A binder at this site on tubulin-specific chaperone A from Acroporidae faces a problem of mixed chemistry. The target's helices display lysines and arginines close to glutamates, with methionines and other nonpolar side chains among them. A charge that suits one neighbor may therefore repel the next.

Target sequence: MASASDPKRQLHIKTGVLKRLSKEKVMYEKEVVDQSAKIDKMKAENKDEHDIKKQIEVLEESKIMIPDCKRRIKAAYNDLQTLVASTEADCADLVEFKNAKELLEKTVLED

Starting nanobody (VHH): QWQLVESGGGLVQAGGSLRLSCTASGFTFSRAPMGWYRQTAGNEREWVAFITRLGKADYADSVKGRFTISRDNAKNTVYLQMNSLKPEDTAVYYCAAELFPSPSSGVLVVYWGQGTPVTVSS

Modelled complex:
């Protein structure tokens, strides 16, 4: 008997963690691009200086989330990779195993 | 000092709906990404939904189209609207906030509520 957790459920959960973190990073990257463009437009239109400063603060907050996402993605990747390796003999035919393995192949780790 | 308190759980029939709430005490709620997780006995917490500080949301595949996460920063509250509930949605649901505990820390910390139980009967 495996651990108290079912390997099928563990594969599903850890795949979800990596998916969430990867999507989260993409969202912050898009926020940085969109917010930078918004600030540039506000400056070109001579918008209120206080309003521009508020938007710069929002931009900087999005920027600091990206390195954290990269660290958590790396940790979640390694965790899922270990689980895939330890379950391959017994779980190779499960959809959850195939999904986990596919996600690992698609995920590019950044430093 | 920082607290997350979930509410709105209970017993509901399959096909029914519940709305979970999570109220935060803290100065940075409007700047914190928020999430919902769920846990069944003997398992790790499963991610359910996530919302950025700017209101962009994402969901686990198992709940997409049925659950909606939203936030009201004026009330320091995040919500999970759960529709078309299934027996497999039975779990303790936890609210989570992802915060840097200090400006000098490079490590994000996840703060958890105490959970609100949801039971979906068939």
């Amino acid at each position: 008997m495996a651990s108290a957790s079912d390997p099928k459920r563990q594969l599903h959960i850890k795949t979800g963690v990596l998916k969430r973190l990867s999507k989260e990073k993409v969202m912050y990257e898009k926020e940085v691009v969109d917010q930078s463009a918004k600030i540039d437009k506000m400056k070109a239109e001579n918008k209120d200086e206080h309003d521009i400063k508020k938007q710069i603060e929002v931009l900087e907050e999005s920027k600091i989330m990206i390195p954290d996402c990269k660290r958590r993605i790396k940790a979640a990747y390694n965790d899922l990779q270990t689980l895939v390796a330890s379950t391959e003999a017994d779980c190779a035919d499960l959809v959850e195993f195939k999904n986990a393995k596919e996600l690992l192949e698609k995920t590019v780790l950044e430093d | 000092q920082w607290q997350l308190v979930e509410s709105g759980g209970g017993l509901v029939q399959a096909g029914g709906s519940l709305r979970l709430s999570c109220t935060a005490s803290g100065f940075t709620f409007s700047r914190a990404p928020m999430g919902w997780y769920r846990q069944t006995a003997g398992n790790e917490r499963e991610w359910v939904a996530f919302i950025t500080r700017l209101g962009k949301a994402d969901y686990a595949d198992s709940v997409k189209g049925r659950f909606t996460i939203s936030r009201d920063n004026a009330k320091n509250t995040v919500y999970l609207q759960m529709n078309s509930l299934k027996p497999e949605d039975t779990a303790v649901y936890y609210c989570a906030a992802e915060l840097f505990p200090s400006p000098s820390s490079g490590v994000l910390v996840v703060y958890w509520g105490q959970g609100t139980p949801v039971t979906v009967s068939s």

Residues are numbered sequentially along each chain, without an antibody numbering scheme. All structures here are computed, and each mutation's effect is inferred from the modelled interface rather than measured.

At the start, the binder's CDR2 loop lies across target Lys23, Glu24, Met27 and Glu31. CDR1 reaches target Glu57, Glu61 and Met65, CDR3 covers target Ile64 and Met65, and the framework meets target residues including Lys19 and Arg20. Each variant is made from the template, the best design so far, and its mutations carry forward only if predicted binding improves.

## Variant 1

Should I expect p.Glu98Arg in CDR3 to leave predicted binding intact, or change it?

Result: Change it, for the worse. In this template, binder Glu98 forms salt bridges with target Arg20 and Arg72, despite lying near target Glu24. The variant cannot be placed reliably, but reversing the charge plausibly costs these pairings.

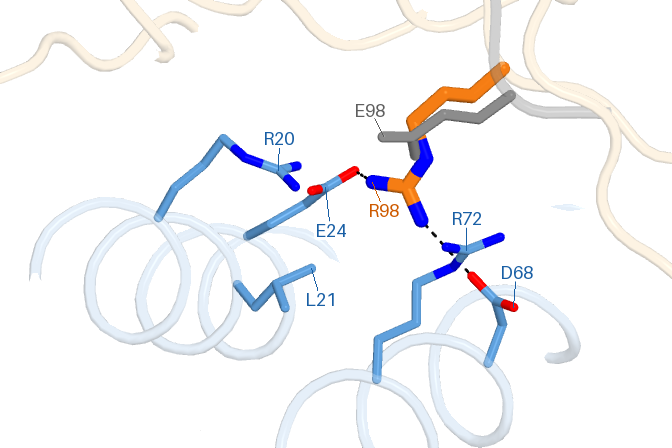
The p.Glu98Arg site, with the old side chain gray, the new one orange, and target residues including Arg20, Glu24 and Arg72 blue. Here and below, any dashes link polar atoms that lie close in one sampled model; the text follows the consensus of the predictions, so the two can differ.

## Variant 2

Is the CDR3 variant p.Gly106Arg predicted to be a stronger or weaker binder than the template?

Result: Stronger, and it becomes the template. Binder Arg106 keeps the backbone hydrogen bond that glycine makes to target Arg71, while binder Lys56 gains a salt bridge with target Asp34. The arginine adds no contact itself, so the local contacts leave the gain unexplained.

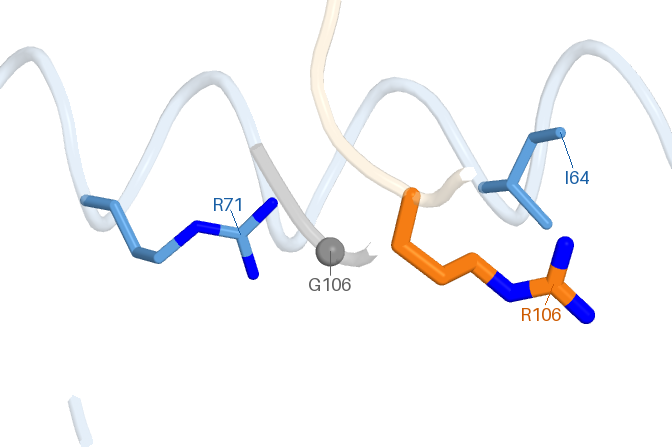
The p.Gly106Arg site beside target Ile64 and Arg71.

## Variant 3

Does the p.Arg106Tyr variant lose predicted affinity for the target?

Result: Yes, a great deal. The template's backbone hydrogen bond to target Arg71 gives way to an uncertain binding arrangement. That bond needs no particular side chain, so the trouble may lie in accommodating a rigid ring.

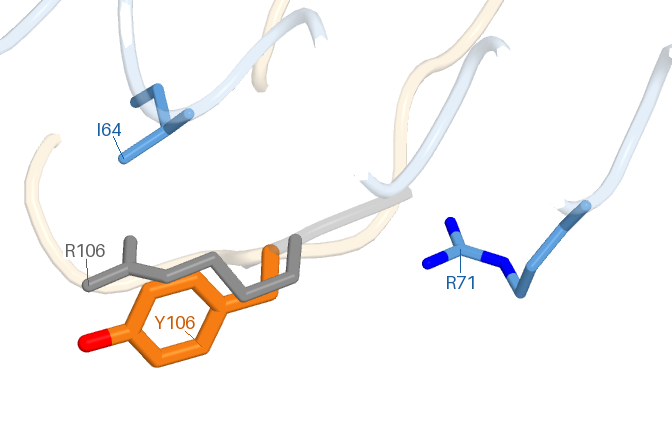
The p.Arg106Tyr site beside target Ile64 and Arg71.

## Variant 4

Should I expect p.Lys56Arg in CDR2 to preserve modelled binding, or change it?

Result: Preserve it, so the template keeps lysine. Both side chains rest against target Met27 and Glu31 and pair with target Asp34, as suits a conservative exchange. Arginine also reaches target Lys30, with no evident benefit.

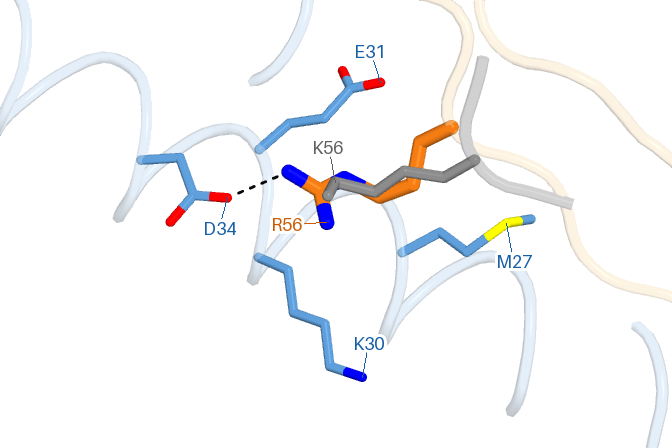
The p.Lys56Arg site with target Met27, Lys30, Glu31 and Asp34.

## Variant 5

Is the CDR2 variant p.Asp58His expected to be a stronger or weaker binder than the template?

Result: Much weaker. Binder Asp58 touches target Met27 and forms a salt bridge with target Lys23, whereas the variant finds no dependable placement. Histidine is bulkier and lacks the negative charge, which probably undoes the pairing.

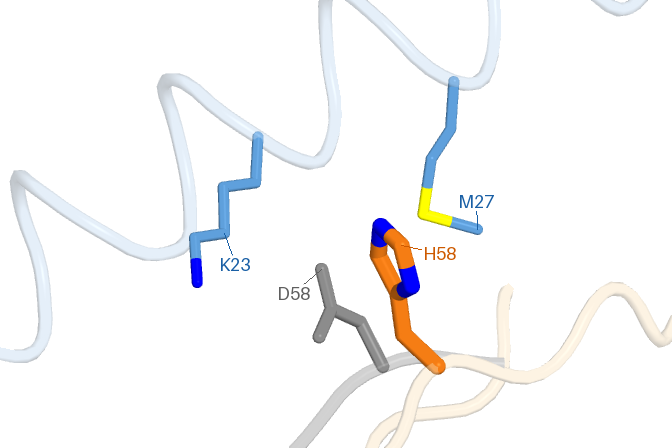
The p.Asp58His site with target Lys23 and Met27.

## Variant 6

Does the CDR3 variant p.Arg106Phe lose computed affinity?

Result: Yes, it does. The model can no longer position the binder with confidence, leaving the backbone bond to target Arg71 in doubt. Together with tyrosine's larger loss, this suggests that aromatic rings suit the position poorly.

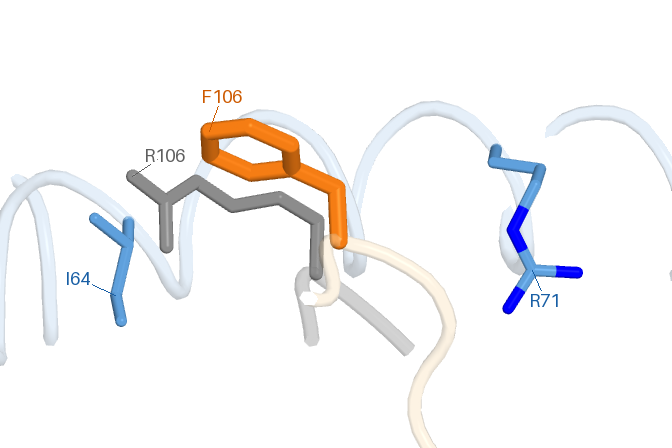
The p.Arg106Phe site beside target Ile64 and Arg71.

## Variant 7

Should I expect p.Pro33Asn in CDR1 to leave predicted binding intact, or change it?

Result: Change it, greatly for the better, and Asn33 joins the template. Proline lies against target Met65, while asparagine instead hydrogen-bonds to target Tyr28. An amide offers polar groups that proline's ring lacks, and it may also free the loop to settle differently.

Elsewhere, binder Arg31 gains contact with target Val58, binder Glu46 with target His12, and binder Phe100 with target Glu61. Binder Arg53 loses its packing against target Glu61, binder Glu98 its salt bridge with target Arg20, and binder Arg106 its backbone bond to target Arg71. The gain may thus reflect a wider adjustment.

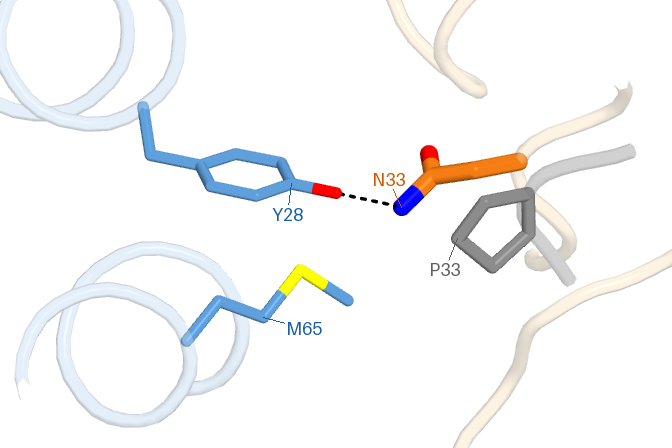
The p.Pro33Asn site with target Tyr28 and Met65.

## Variant 8

Is the CDR3 variant p.Glu98Asp modelled as a stronger or weaker binder than the template?

Result: Weaker. Binder Glu98 now has no salt bridge, and either acid sits near the like charge of target Glu24. Shortening the side chain leaves that mismatch, while binder Leu54 gains contact with target Gln35. These contacts do not explain the decline.

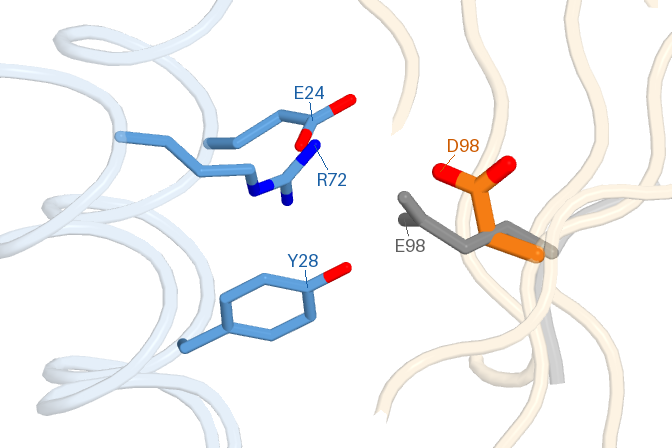
The p.Glu98Asp site with target Glu24, Tyr28 and Arg72.

## Variant 9

Does the CDR2 variant p.Lys56Leu lose predicted affinity?

Result: No, it is roughly preserved, and the template stands. Leucine gives up the salt bridge with target Asp34 but still lies against target Met27 and Glu31, and adds target Lys30. The charge therefore seems dispensable. Elsewhere, binder Asp61 pairs with target Lys23, while binder Tyr37 loses its hydrogen bond to target Arg20 and binder Glu46 its packing against target His12.

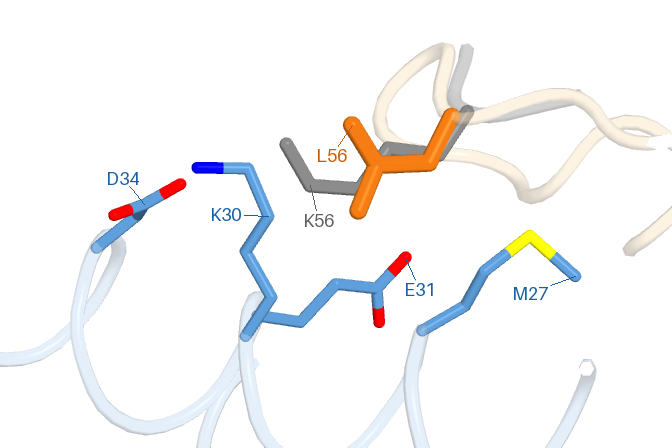
The p.Lys56Leu site with target Met27, Lys30, Glu31 and Asp34.

## Variant 10

Should I expect p.Phe50Arg in CDR2 to leave computed binding intact, or change it?

Result: Change it, for the worse. The phenyl ring spans target Arg20, Lys23, Glu24 and Met27, of which arginine retains only Glu24. Binder Arg31, Tyr37 and Glu46 also lose contacts. Charged side chains have nonpolar stems, and a neutral ring probably covers them better than another charge can.

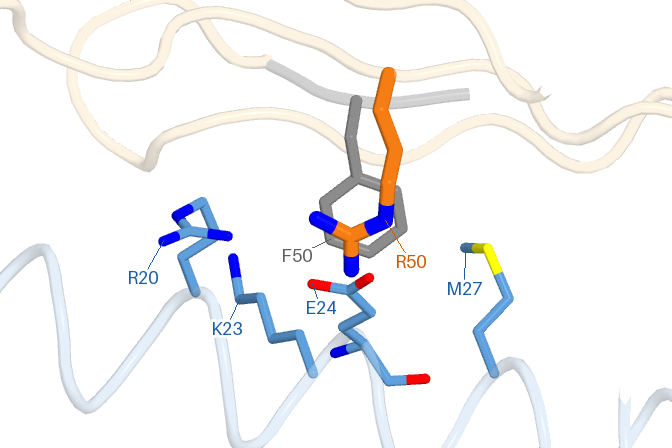
The p.Phe50Arg site with target Arg20, Lys23, Glu24 and Met27.

## Variant 11

Is the p.Phe50Asp variant predicted to be a stronger or weaker binder than the template?

Result: Far weaker, with no trustworthy model of the complex. Although target Arg20 and Lys23 offer opposite charges, aspartate is probably too small and polar to replace the ring's broad contact. It may also repel target Glu24.

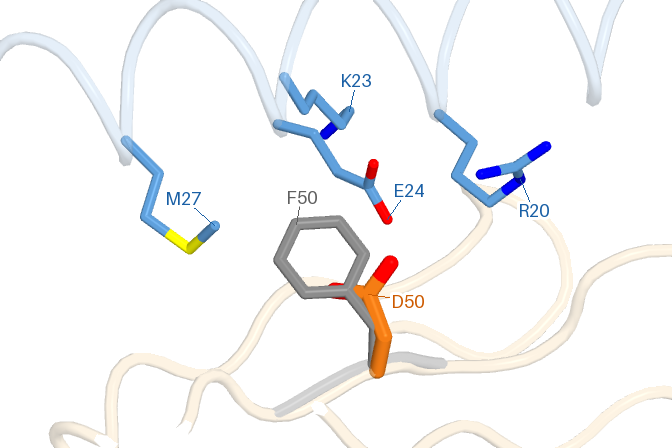
The p.Phe50Asp variant laid onto the template's pose, with target Arg20, Lys23, Glu24 and Met27.

## Variant 12

Does the CDR2 variant p.Arg53Trp lose modelled affinity?

Result: Yes, severely. Binder Arg53 forms salt bridges with target Glu31 and Glu61, and hydrogen bonds to target Ser62 and the backbone of target Val58. The variant's placement is unresolved, but a neutral indole is unlikely to sustain a network built on arginine's charge and hydrogen-bond donors.

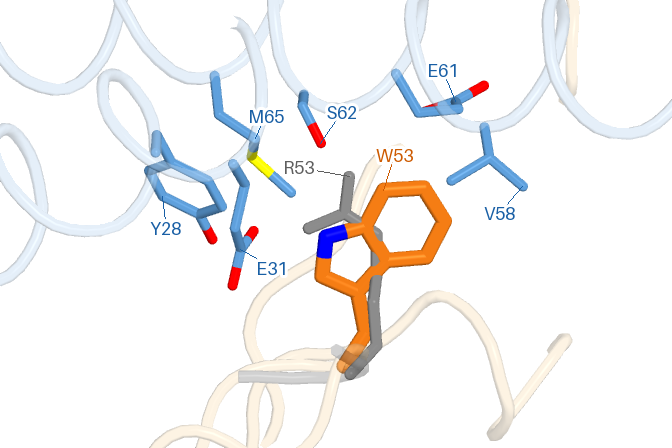
The p.Arg53Trp site with target residues including Glu31, Val58, Glu61 and Ser62.

## Variant 13

Should I expect p.Thr52Lys in CDR2 to preserve predicted binding, or change it?

Result: Change it, much for the worse. Binder Thr52 nestles against target Glu31 and hydrogen-bonds to it. Lysine could in principle pair with that acid, yet no reliable complex emerges, suggesting that it is too long for the space.

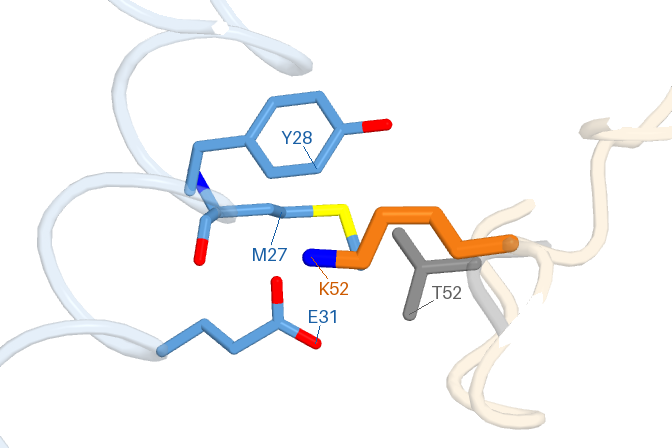
The p.Thr52Lys site with target Met27, Tyr28 and Glu31.

## Variant 14

Is the p.Thr52Pro variant expected to be a stronger or weaker binder than the template?

Result: Much weaker, and its position on the target is uncertain. Proline is compact, but has neither a hydroxyl nor a backbone NH to donate to target Glu31, and it may distort the loop. Small size alone appears insufficient.

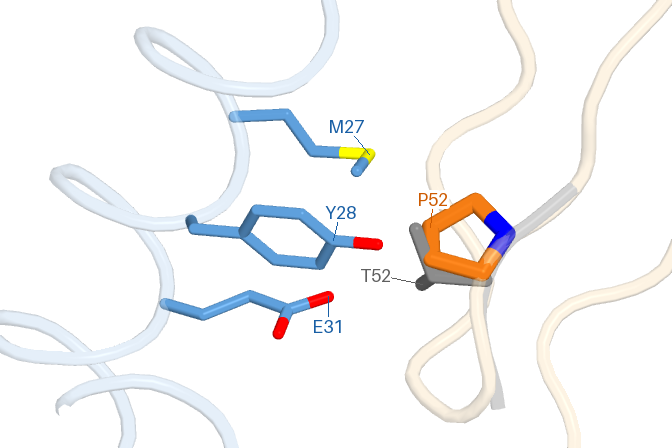
The p.Thr52Pro variant laid onto the template's pose, with target Met27, Tyr28 and Glu31.

## Variant 15

Does the CDR2 variant p.Lys56Tyr lose computed affinity?

Result: No, it stays about level, and the template is unchanged. Tyrosine covers target Met27, Lys30 and Glu31 and replaces the salt bridge to target Asp34 with a hydrogen bond. Quite different side chains seem able to supply the packing here.

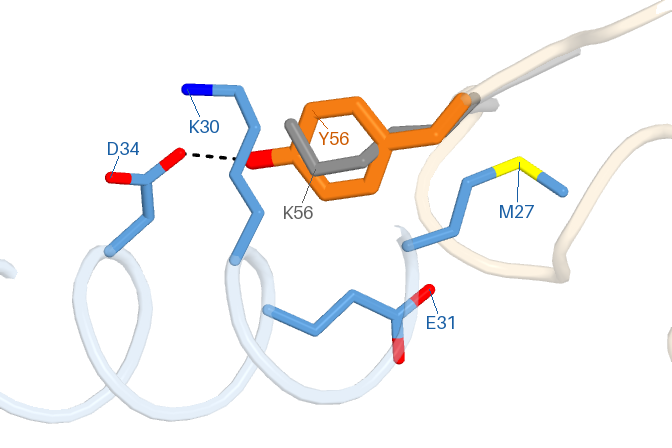
The p.Lys56Tyr site with target Met27, Lys30, Glu31 and Asp34.

## Variant 16

Should I expect p.Leu54Tyr and p.Asp58Ser in CDR2, with p.Glu98Asp and p.Phe100Ile in CDR3, to leave predicted binding intact, or change it?

Result: Change it, sharply for the worse. In the template, binder Leu54 touches target Glu31 and Val58, binder Asp58 pairs with target Lys23, and binder Phe100 covers target Glu61, Ile64 and Met65. The variant yields no credible arrangement to compare. Serine cannot keep the salt bridge, and p.Glu98Asp, near target Glu24, is unfavorable alone, but the large loss cannot be assigned to any single mutation.

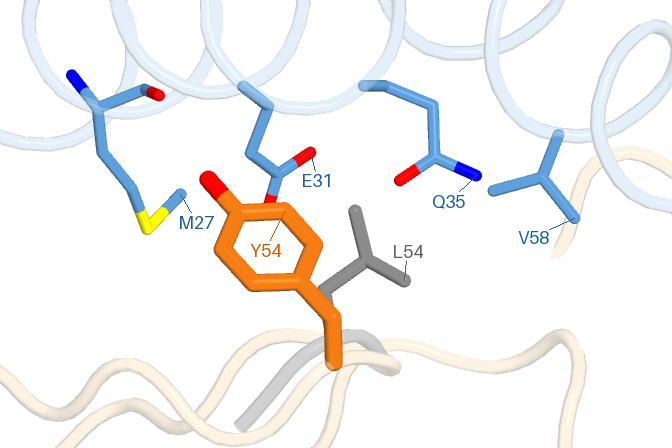
The p.Leu54Tyr site, with the variant laid onto the template's pose beside target Met27, Glu31, Gln35 and Val58.

## Variant 17

Is a variant combining p.Lys56Leu in CDR2 with p.Glu98Arg, p.Leu99Arg and p.Phe100Met in CDR3 predicted to be a stronger or weaker binder than the template?

Result: Stronger, and all these mutations are kept. Binder Arg98 turns the charge mismatch with target Glu24 into a salt bridge, though it lies near target Arg20. Binder Met100 keeps contact with target Glu61 and Met65 and trades target Ile64 for Tyr28, while binder Pro101 takes up that isoleucine. Binder Leu56 again exchanges the pairing with target Asp34 for contact with target Lys30, and binder position 99 makes no consistent contact before or after. Binder Leu54 gains target Gln35, and the framework contacts shift as in variant 9.

Arginine at binder position 98 may fare differently than in variant 1 because the glutamate it replaces has already lost its salt bridges. The accompanying mutations could also be responsible, so the credit belongs to the combination.

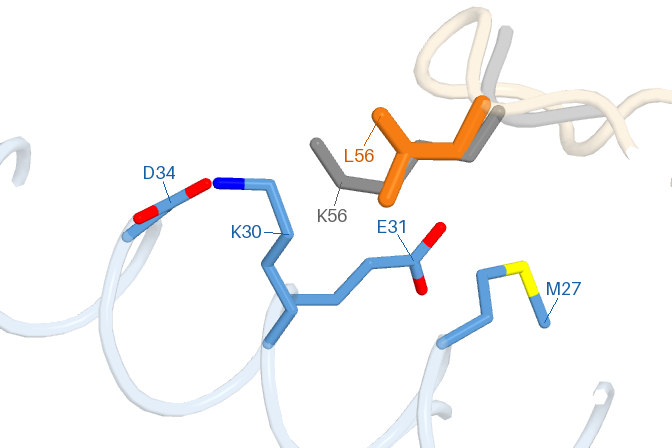
The p.Lys56Leu site in the combined variant, with target Met27, Lys30, Glu31 and Asp34.

## What the predictions favor

Variant 17 is the best design overall, with a confidently modelled interface and far better predicted binding than the start. It carries p.Pro33Asn, p.Lys56Leu, p.Glu98Arg, p.Leu99Arg, p.Phe100Met and p.Gly106Arg.

Final sequence: QWQLVESGGGLVQAGGSLRLSCTASGFTFSRANMGWYRQTAGNEREWVAFITRLGLADYADSVKGRFTISRDNAKNTVYLQMNSLKPEDTAVYYCAARRMPSPSSRVLVVYWGQGTPVTVSS

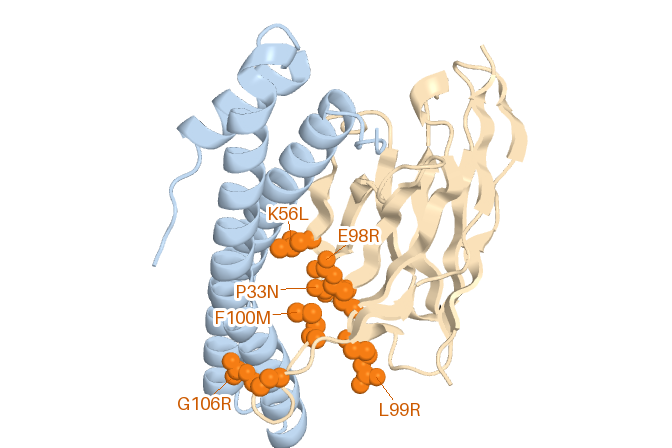
The whole final complex, with the target pale blue, the binder pale orange and the side chains that differ from the start as orange spheres.

The predictions favor a CDR2 that combines broad packing with well-placed polar groups. Binder Phe50 supplies a ring over target Lys23, Glu24 and Met27, and binder Thr52 a small hydrogen-bond donor for target Glu31. Binder Arg53 links target Glu31 and Glu61, while binder Asp58 offers an acid to target Lys23.

In CDR1, they strongly favor asparagine over proline at position 33, within reach of target Tyr28. In CDR3, they favor Arg106, whereas Arg98, Arg99 and Met100 are supported only as a group alongside binder Leu56. Binder position 56 itself is permissive, accepting lysine, arginine, leucine or tyrosine.

On the binder, the predictions argue against a charge at 50, lysine or proline at 52, tryptophan at 53, loss of the acid at 58, aspartate at 98 and aromatic rings at 106.